User: Which surface of the bacterial flagellar protein FliJ does this two-helix minibinder cover?

Target: MKRFSFRLGSMLDYRRYLEKRAQRDLGNAQNEQARRKKVAEELGDKREDISKECSDETFRGIDVPSYHLYTSFLRILNQDLEKAHMSLKQGEEKIRAHEAVLKRKSIEKKSLEILKELQFKEYKLTRERAEQKAIDELVIMRRGYKA

Starting binder: NKRKEKLEELIEMLDDQIVAAKEFIEELENSEPSERTEILIRALRDILKELKEMKYVAEIKYNQ

Predicted complex (target, then binder):
């Protein structure tokens, strides 16, 4: 009996590879975004700490030079936070681009999987019809033999 | 030359797949039209284009 063979099997394997590569590329972009989020979080935490320290010292009677040091450092932290948030926005755009690529590769792969499944169903029907025909021929031979 | 033998094997495999893709497209075009059939035909046309491009590159390398 003939075994099922999908004639585009090598291309399906290639499409599966492309999907896995797109998954890996997306994962790498997500890991980079996680690092960007950590940097932004650390800068935000530092800004909050320095703001609270400045407020506490002002309540105790801070001198003018010390107050200017706090405000200068807070200005630098705000600039760094702005850069970190811009980097996060750019990373989100990269993630959306990789997501679109993955979606496309998944659809292309799935289309071939559907085609393979349709061909396999046709193969099964052909095999079932051939098996039934062979059974029917054996029944006919038994009737003729008795005759 | 083993390099040329491997390229010949690749070109033959690509030709077989090109023929298969064309036959699948023809089968689907002769079947009942549906949204699913149209999606499959479009995917097969893209695959056929890629196979032809891969064959073209392989033929250039074979003749070098």
């Amino acid at each position: 009996m003939k075994r099922f063979s999908f004639r585009l099997g090598s291309m399906l394997d290639y499409r599966r590879y492309l999907e896995k590569r797109a998954q890996r590329d997306l994962g790498n972009a997500q890991n980079e975004q996680a690092r960007r989020k950590k940097v932004a979080e650390e800068l935000g935490d530092k800004r909050e700490d320095i703001s609270k320290e400045c407020s506490d010292e002002t309540f105790r009677g801070i001198d003018v030079p010390s107050y200017h040091l706090y405000t200068s450092f807070l200005r630098i932290l705000n600039q760094d936070l702005e850069k970190a948030h811009m980097s996060l926005k750019q990373g989100e755009e990269k993630i959306r681009a990789h997501e679109a690529v993955l979606k496309r590769k998944s659809i292309e792969k799935k289309s071939l999987e559907i085609l393979k499944e349709l061909q396999f169903k046709e193969y099964k029907l052909t095999r079932e019809r051939a098996e039934q025909k062979a059974i029917d021929e054996l029944v006919i031979m038994r009737r003729g033999y008795k005759a | 030359n083993k390099r040329k033998e491997k390229l010949e094997e690749l070109i033959e495999m690509l030709d077989d797949q090109i023929v298969a893709a064309k036959e699948f497209i023809e089968e689907l075009e002769n079947s009942e039209p549906s949204e699913r059939t149209e999606i499959l035909i479009r995917a097969l046309r893209d695959i056929l284009k890629e196979l032809k491009e891969m064959k073209y590159v392989a033929e250039i390398k074979y003749n070098q």

Expert: It covers a patch formed by both ends of the target chain: F6, R7 and L8 in a loop, the helix just after them, and a helical stretch from S111 to E122. The patch mixes hydrophobic side chains with charged and polar ones. All structures and outcomes here are computed predictions, untested by experiment.

User: Binder E23, in helix 1, forms a salt bridge with target R7. Does E23T help or hurt?

Expert: It is predicted to hurt. The mutant has no reliable pose, so its contacts are unknown. Threonine is short and uncharged, and losing the pairing with arginine is the likely cost. The starting design remains the running best.

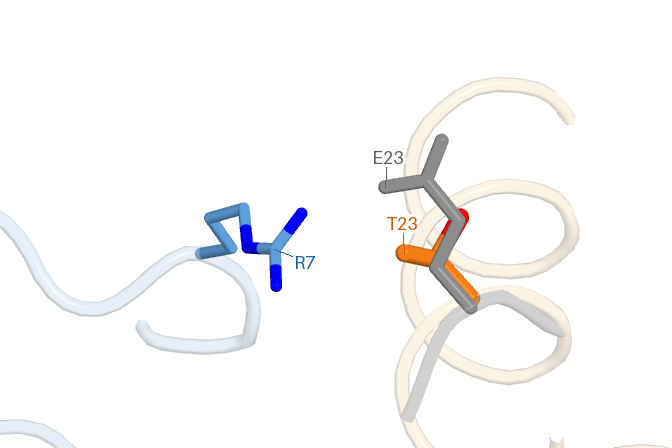
E23T beside target R7, with the old side chain gray, the new one orange and target residues blue. The close-ups each come from a single predicted structure, whose polar contacts are dashed; the description keeps to bonds found in a majority of the models.

User: Binder F24 rests against target F6, L8, L115 and Q119, L40 against target S111 and I114, and E50 pairs with target R15. What's the binding outcome of F24T, L40F and E50D together?

Expert: A predicted reduction, and the mutant cannot be placed with confidence. Threonine may leave the hydrophobic patch uncovered, phenylalanine may crowd its neighbors, and aspartate may fall short of R15. The three effects can't be separated, and none of the substitutions is kept.

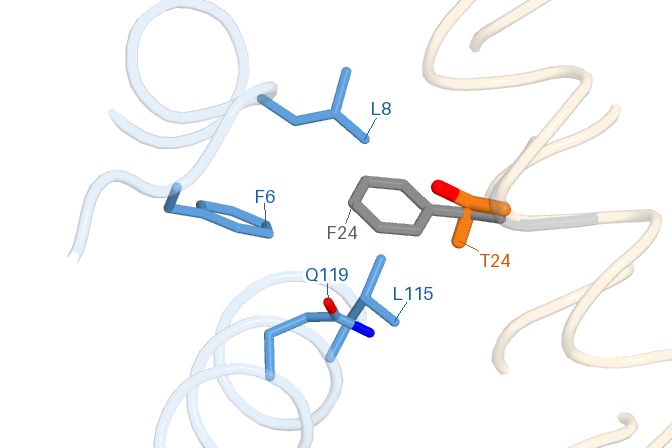
F24T laid onto the earlier pose, with target F6, L8, L115 and Q119.

User: Binder V19, in helix 1, only grazes target R7. Rate V19Y: helps, hurts, or neutral?

Expert: Hurts, by prediction, so valine stays. No trustworthy pose emerges, and valine's faint contact does little to explain the loss.

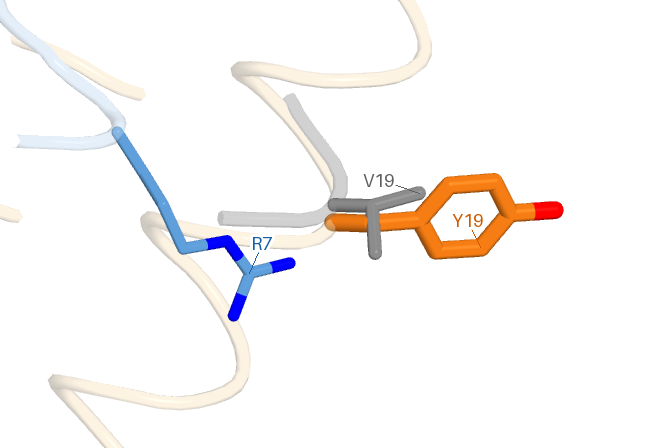
V19Y near target R7.

User: Take those same contacts of binder V19, F24 and L40. Is this binder improved by V19T, F24K and L40Y?

Expert: It appears not; predicted binding worsens greatly, and the mutant is dropped. Its placement is uncertain. Lysine would bring a charge to the hydrophobic patch that F24 covers, a plausible penalty, though the other two substitutions may contribute.

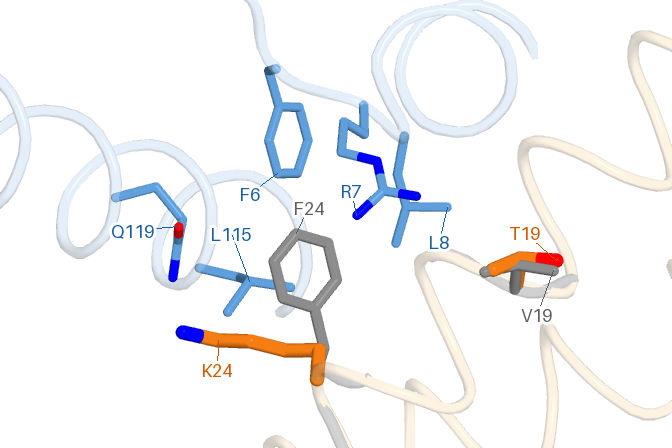
F24K and V19T laid onto the earlier pose, with target F6, R7, L8, L115 and Q119.

User: Binder E50, in helix 2, makes the salt bridge to target R15. Does E50G alone help or hurt?

Expert: It hurts badly in the prediction, leaving no dependable pose. Glycine removes the charge and also tends to destabilize helices, so both the interface and the fold may suffer. The starting design is still the running best.

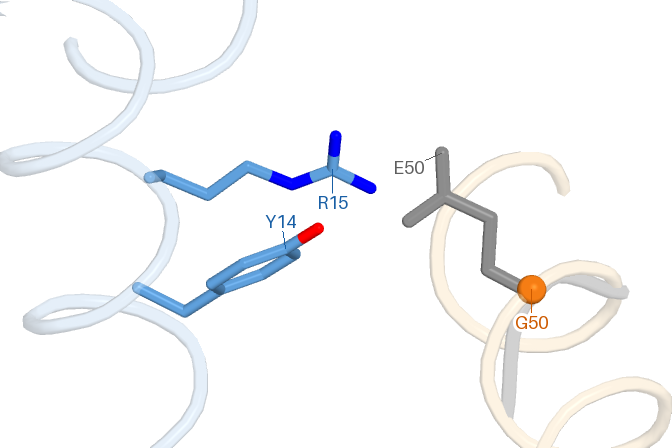
E50G laid onto the earlier pose, with target Y14 and R15.

User: Binder L28, in helix 1, has no consistent contact with the target. What's the binding outcome of L28Y?

Expert: A predicted improvement, making this the running best. Y28 lies against target L115, probably because the larger ring spans a gap that leucine cannot. Elsewhere, binder I47 gains contact with target R15 and E50 with target M11, while binder L44 loses L115.

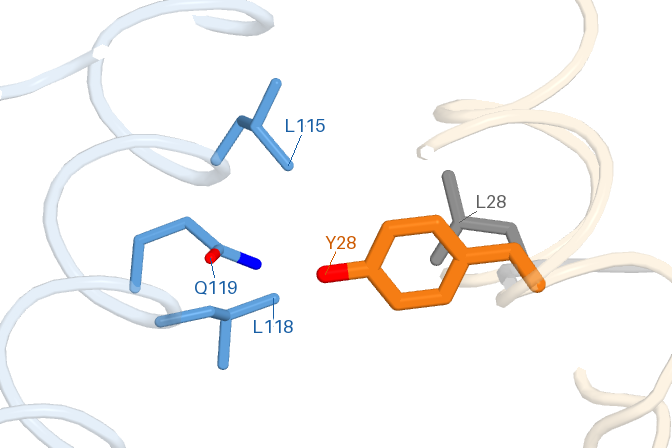
L28Y with target L115, L118 and Q119.

User: Binder I47, in helix 2, now sits against target M11, R15 and L112. Rate I47T: helps, hurts, or neutral?

Expert: Helps, by a large predicted margin, and it joins L28Y in the running best. T47 gives up L112 but keeps M11 and R15 and adds a hydrogen bond to R15. A small side chain with a hydroxyl seems to suit a spot beside arginine better than a purely hydrophobic one. Binder Q17 also gains target S10 and L40 gains target L115, although binder E50 ends up near the like charge of target E108.

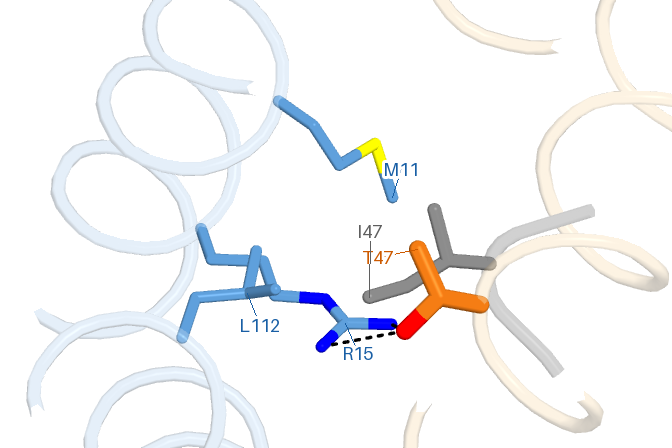
I47T with target M11, R15 and L112.

User: Binder E27 lies near the like-charged target E122, A43 just brushes target S111, and M54 leans on target M11 and Y14. Is this binder improved by E27N, A43T and M54R?

Expert: It appears not; predicted binding worsens, so all three are set aside. N27 makes no lasting contact, T43 settles against S111, and R54 keeps Y14 but loses M11. Binder L40 shifts from target L115 to L118, and A20 loses target L8. The lost hydrophobic packing may outweigh any relief from charge repulsion, but no single substitution can be blamed.

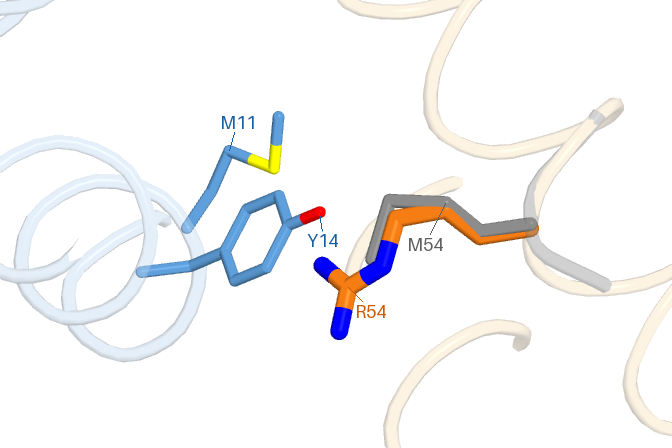
M54R with target M11 and Y14.

User: In helix 1, binder E9 has no regular target contact. Q17 hydrogen-bonds to the backbone of target R7 and M11 and touches L8 and S10, and E27 is still near target E122. Do E9R, Q17M and E27Q help or hurt?

Expert: They are predicted to help, and all three enter the running best. R9 remains off the interface. M17 trades the backbone hydrogen bonds for packing against target L8, S10 and M11, while Q27 hydrogen-bonds to target Q119 and E122. Binder A20 loses target L8, and F24 loses target R7. Methionine plausibly suits its hydrophobic neighbors, and glutamine removes a repulsion while reaching partners that the shorter asparagine misses. The credit belongs to the set.

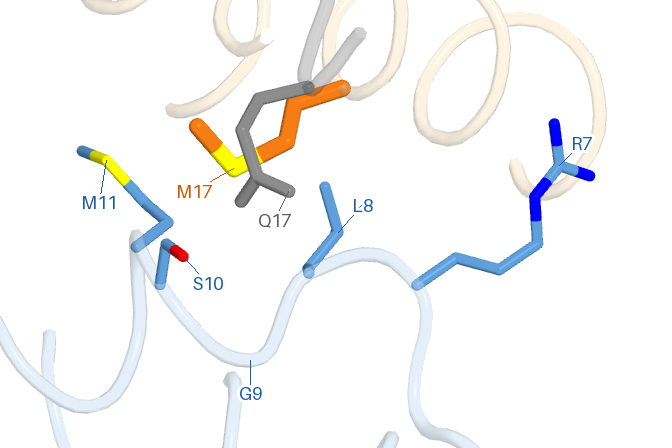
Q17M with target R7, L8, G9, S10 and M11.

User: Binder L51, in helix 2, packs against target M11. What's the binding outcome of L51A?

Expert: A predicted reduction, so leucine stays. A51 hardly reaches M11, suggesting that this position needs hydrophobic bulk. Binder E50 also loses M11, T47 shifts its packing from target R15 toward M11, and Q27 loses its hydrogen bond to target Q119. A new contact between binder R36 and target L118 evidently doesn't compensate.

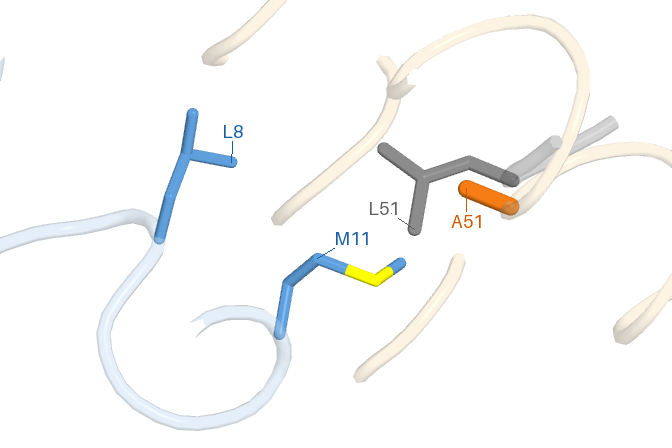
L51A with target L8 and M11.

User: Binder I39, in helix 2, makes no steady contact with the target. Rate I39Y: helps, hurts, or neutral?

Expert: Neutral in the prediction, and it isn't kept. Y39 reaches target S111, but a small polar residue probably offers the ring little surface to bury.

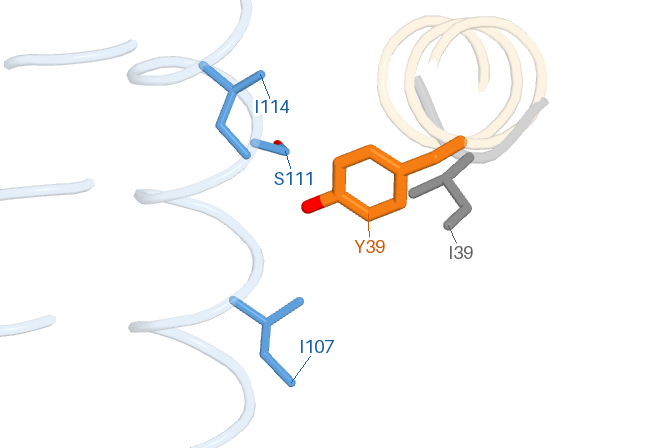
I39Y with target I107, S111 and I114.

User: Nearby, binder I41 also lacks a regular target contact. Is this binder improved by I41V?

Expert: It appears not; predicted binding hardly changes. V41 is likewise off the interface, which may be why the trim is tolerated. Binder Y28 picks up target L118 without a clear benefit, and the running best stands.

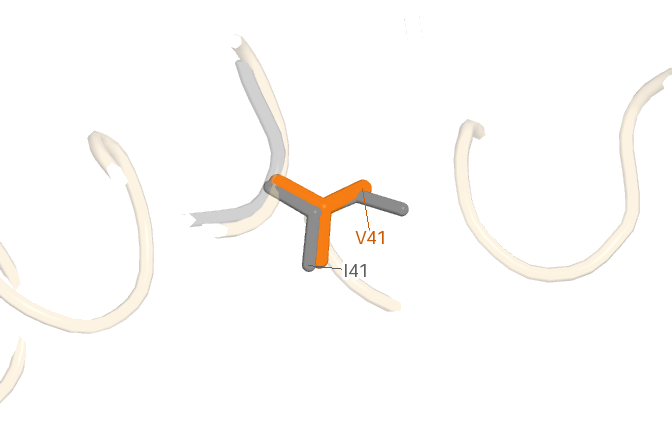
I41V, with no target residue close enough to be drawn.

User: Binder E35, I39 and K61, all in helix 2, have no consistent target contacts. Do E35D, I39Y and K61M help or hurt?

Expert: Neither, as modelled, and none is carried forward. Y39 again touches target S111, while D35 and M61 stay clear of the target. This agrees with the result for I39Y alone.

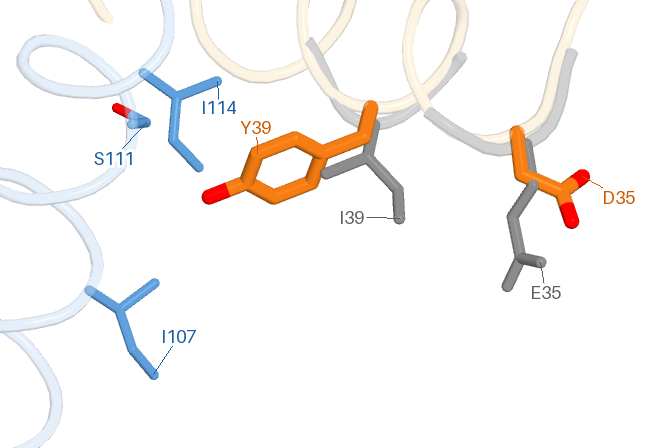
I39Y and E35D with target I107, S111 and I114.

User: Binder M13, in helix 1, rests on target S10. What's the binding outcome of M13N?

Expert: No meaningful shift is predicted, so methionine stays. N13 hydrogen-bonds to S10, apparently an even exchange for the packing it replaces.

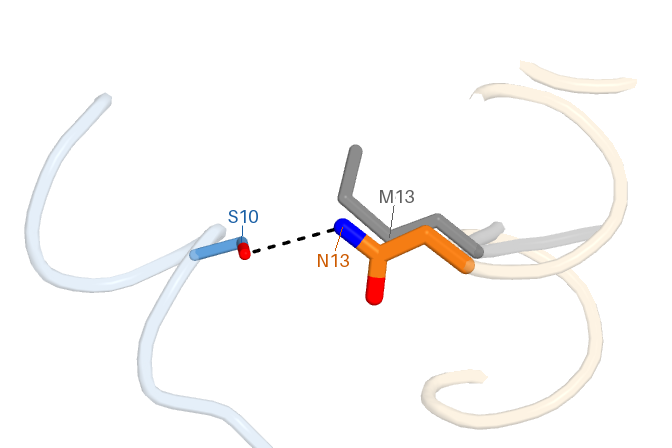
M13N with target S10.

User: Binder L10, in helix 1, doesn't reliably touch the target. Rate L10M: helps, hurts, or neutral?

Expert: Neutral, by prediction, and it isn't adopted. The methionine makes no steady contact either, and a similarly sized hydrophobic side chain probably changes little in the fold.

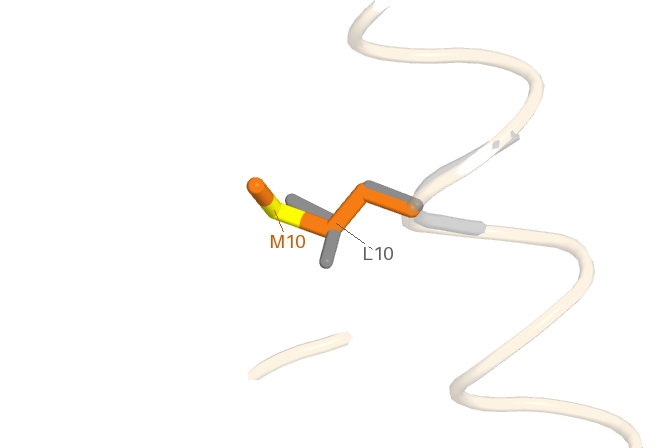
L10M, with no target residue near enough to show.

User: Binder S31, in the loop between the helices, has no stable target contact. Is this binder improved by S31A?

Expert: It appears not; the prediction is about the same, and serine stays. A31 also sits off the interface, so the hydroxyl seems dispensable.

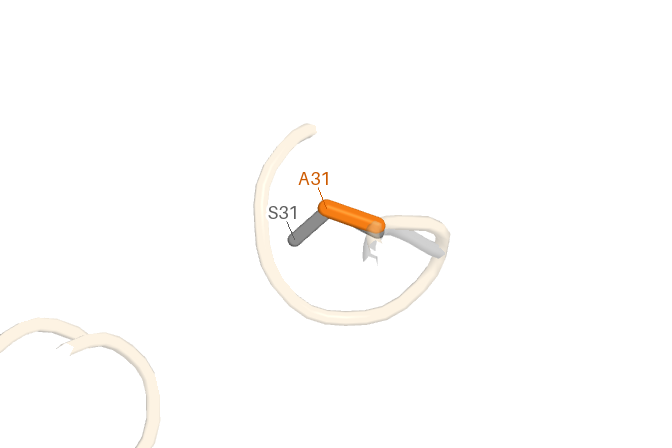
S31A, with no target residue within drawing range.

User: Binder E35 has no steady partner on the target. Does E35D alone help or hurt?

Expert: Neither, in the prediction. D35 keeps the charge and gains no contact, which likely explains the tie. The running best is unchanged.

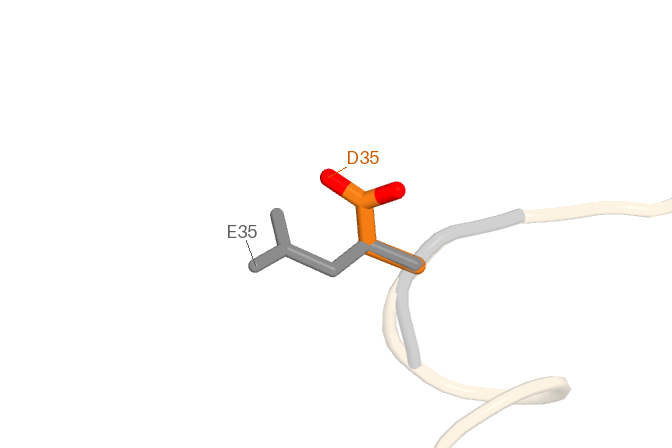
E35D, with no target residue close enough to appear.

User: Which design is best overall?

Expert: The one carrying E9R, Q17M, E27Q, L28Y and I47T. It is predicted to bind far better than the starting design, and its interface is modelled with confidence.

Final binder: NKRKEKLERLIEMLDDMIVAAKEFIEQYENSEPSERTEILIRALRDTLKELKEMKYVAEIKYNQ

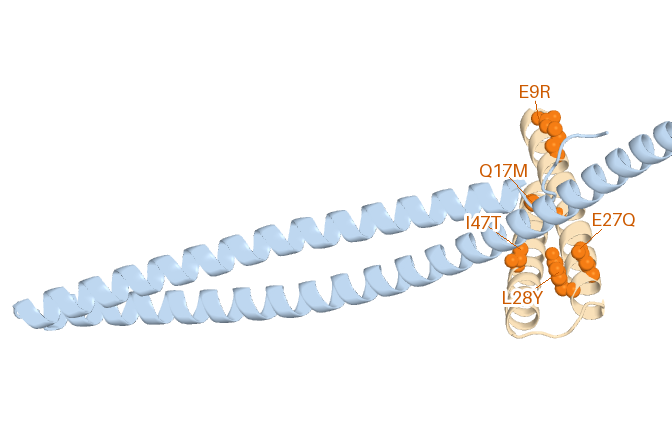
The whole final complex, with the target pale blue, the binder pale orange and the side chains that differ from the start as orange spheres.

User: What does this target want from a binder?

Expert: The predictions favor hydrophobic cover over two neighboring areas. Binder F24, Y28 and L40 gather around target L115, with F24 also reaching target L8 and Y28 hydrogen-bonding to target Q119. Binder M17, L51 and M54 surround target M11. Single substitutions support tyrosine at 28 and a sizable hydrophobic side chain at 51, while the evidence for 17, 24, 40 and 54 comes only from combined mutants.

They also favor polar partners for the target's arginines: glutamate at binder position 23 for R7, glutamate at 50 for R15, and a small hydrogen-bonding threonine at 47, also for R15. Facing target Q119 and E122, neutral glutamine at 27 fits well, though its benefit is never isolated.

The changes to avoid are removing either salt bridge, shrinking binder L51, placing tyrosine at 19 and, more tentatively, making 24 polar or charged. The substitutions tried at binder positions 10, 13, 31, 35, 39, 41 and 61 make little predicted difference, even when they add a contact.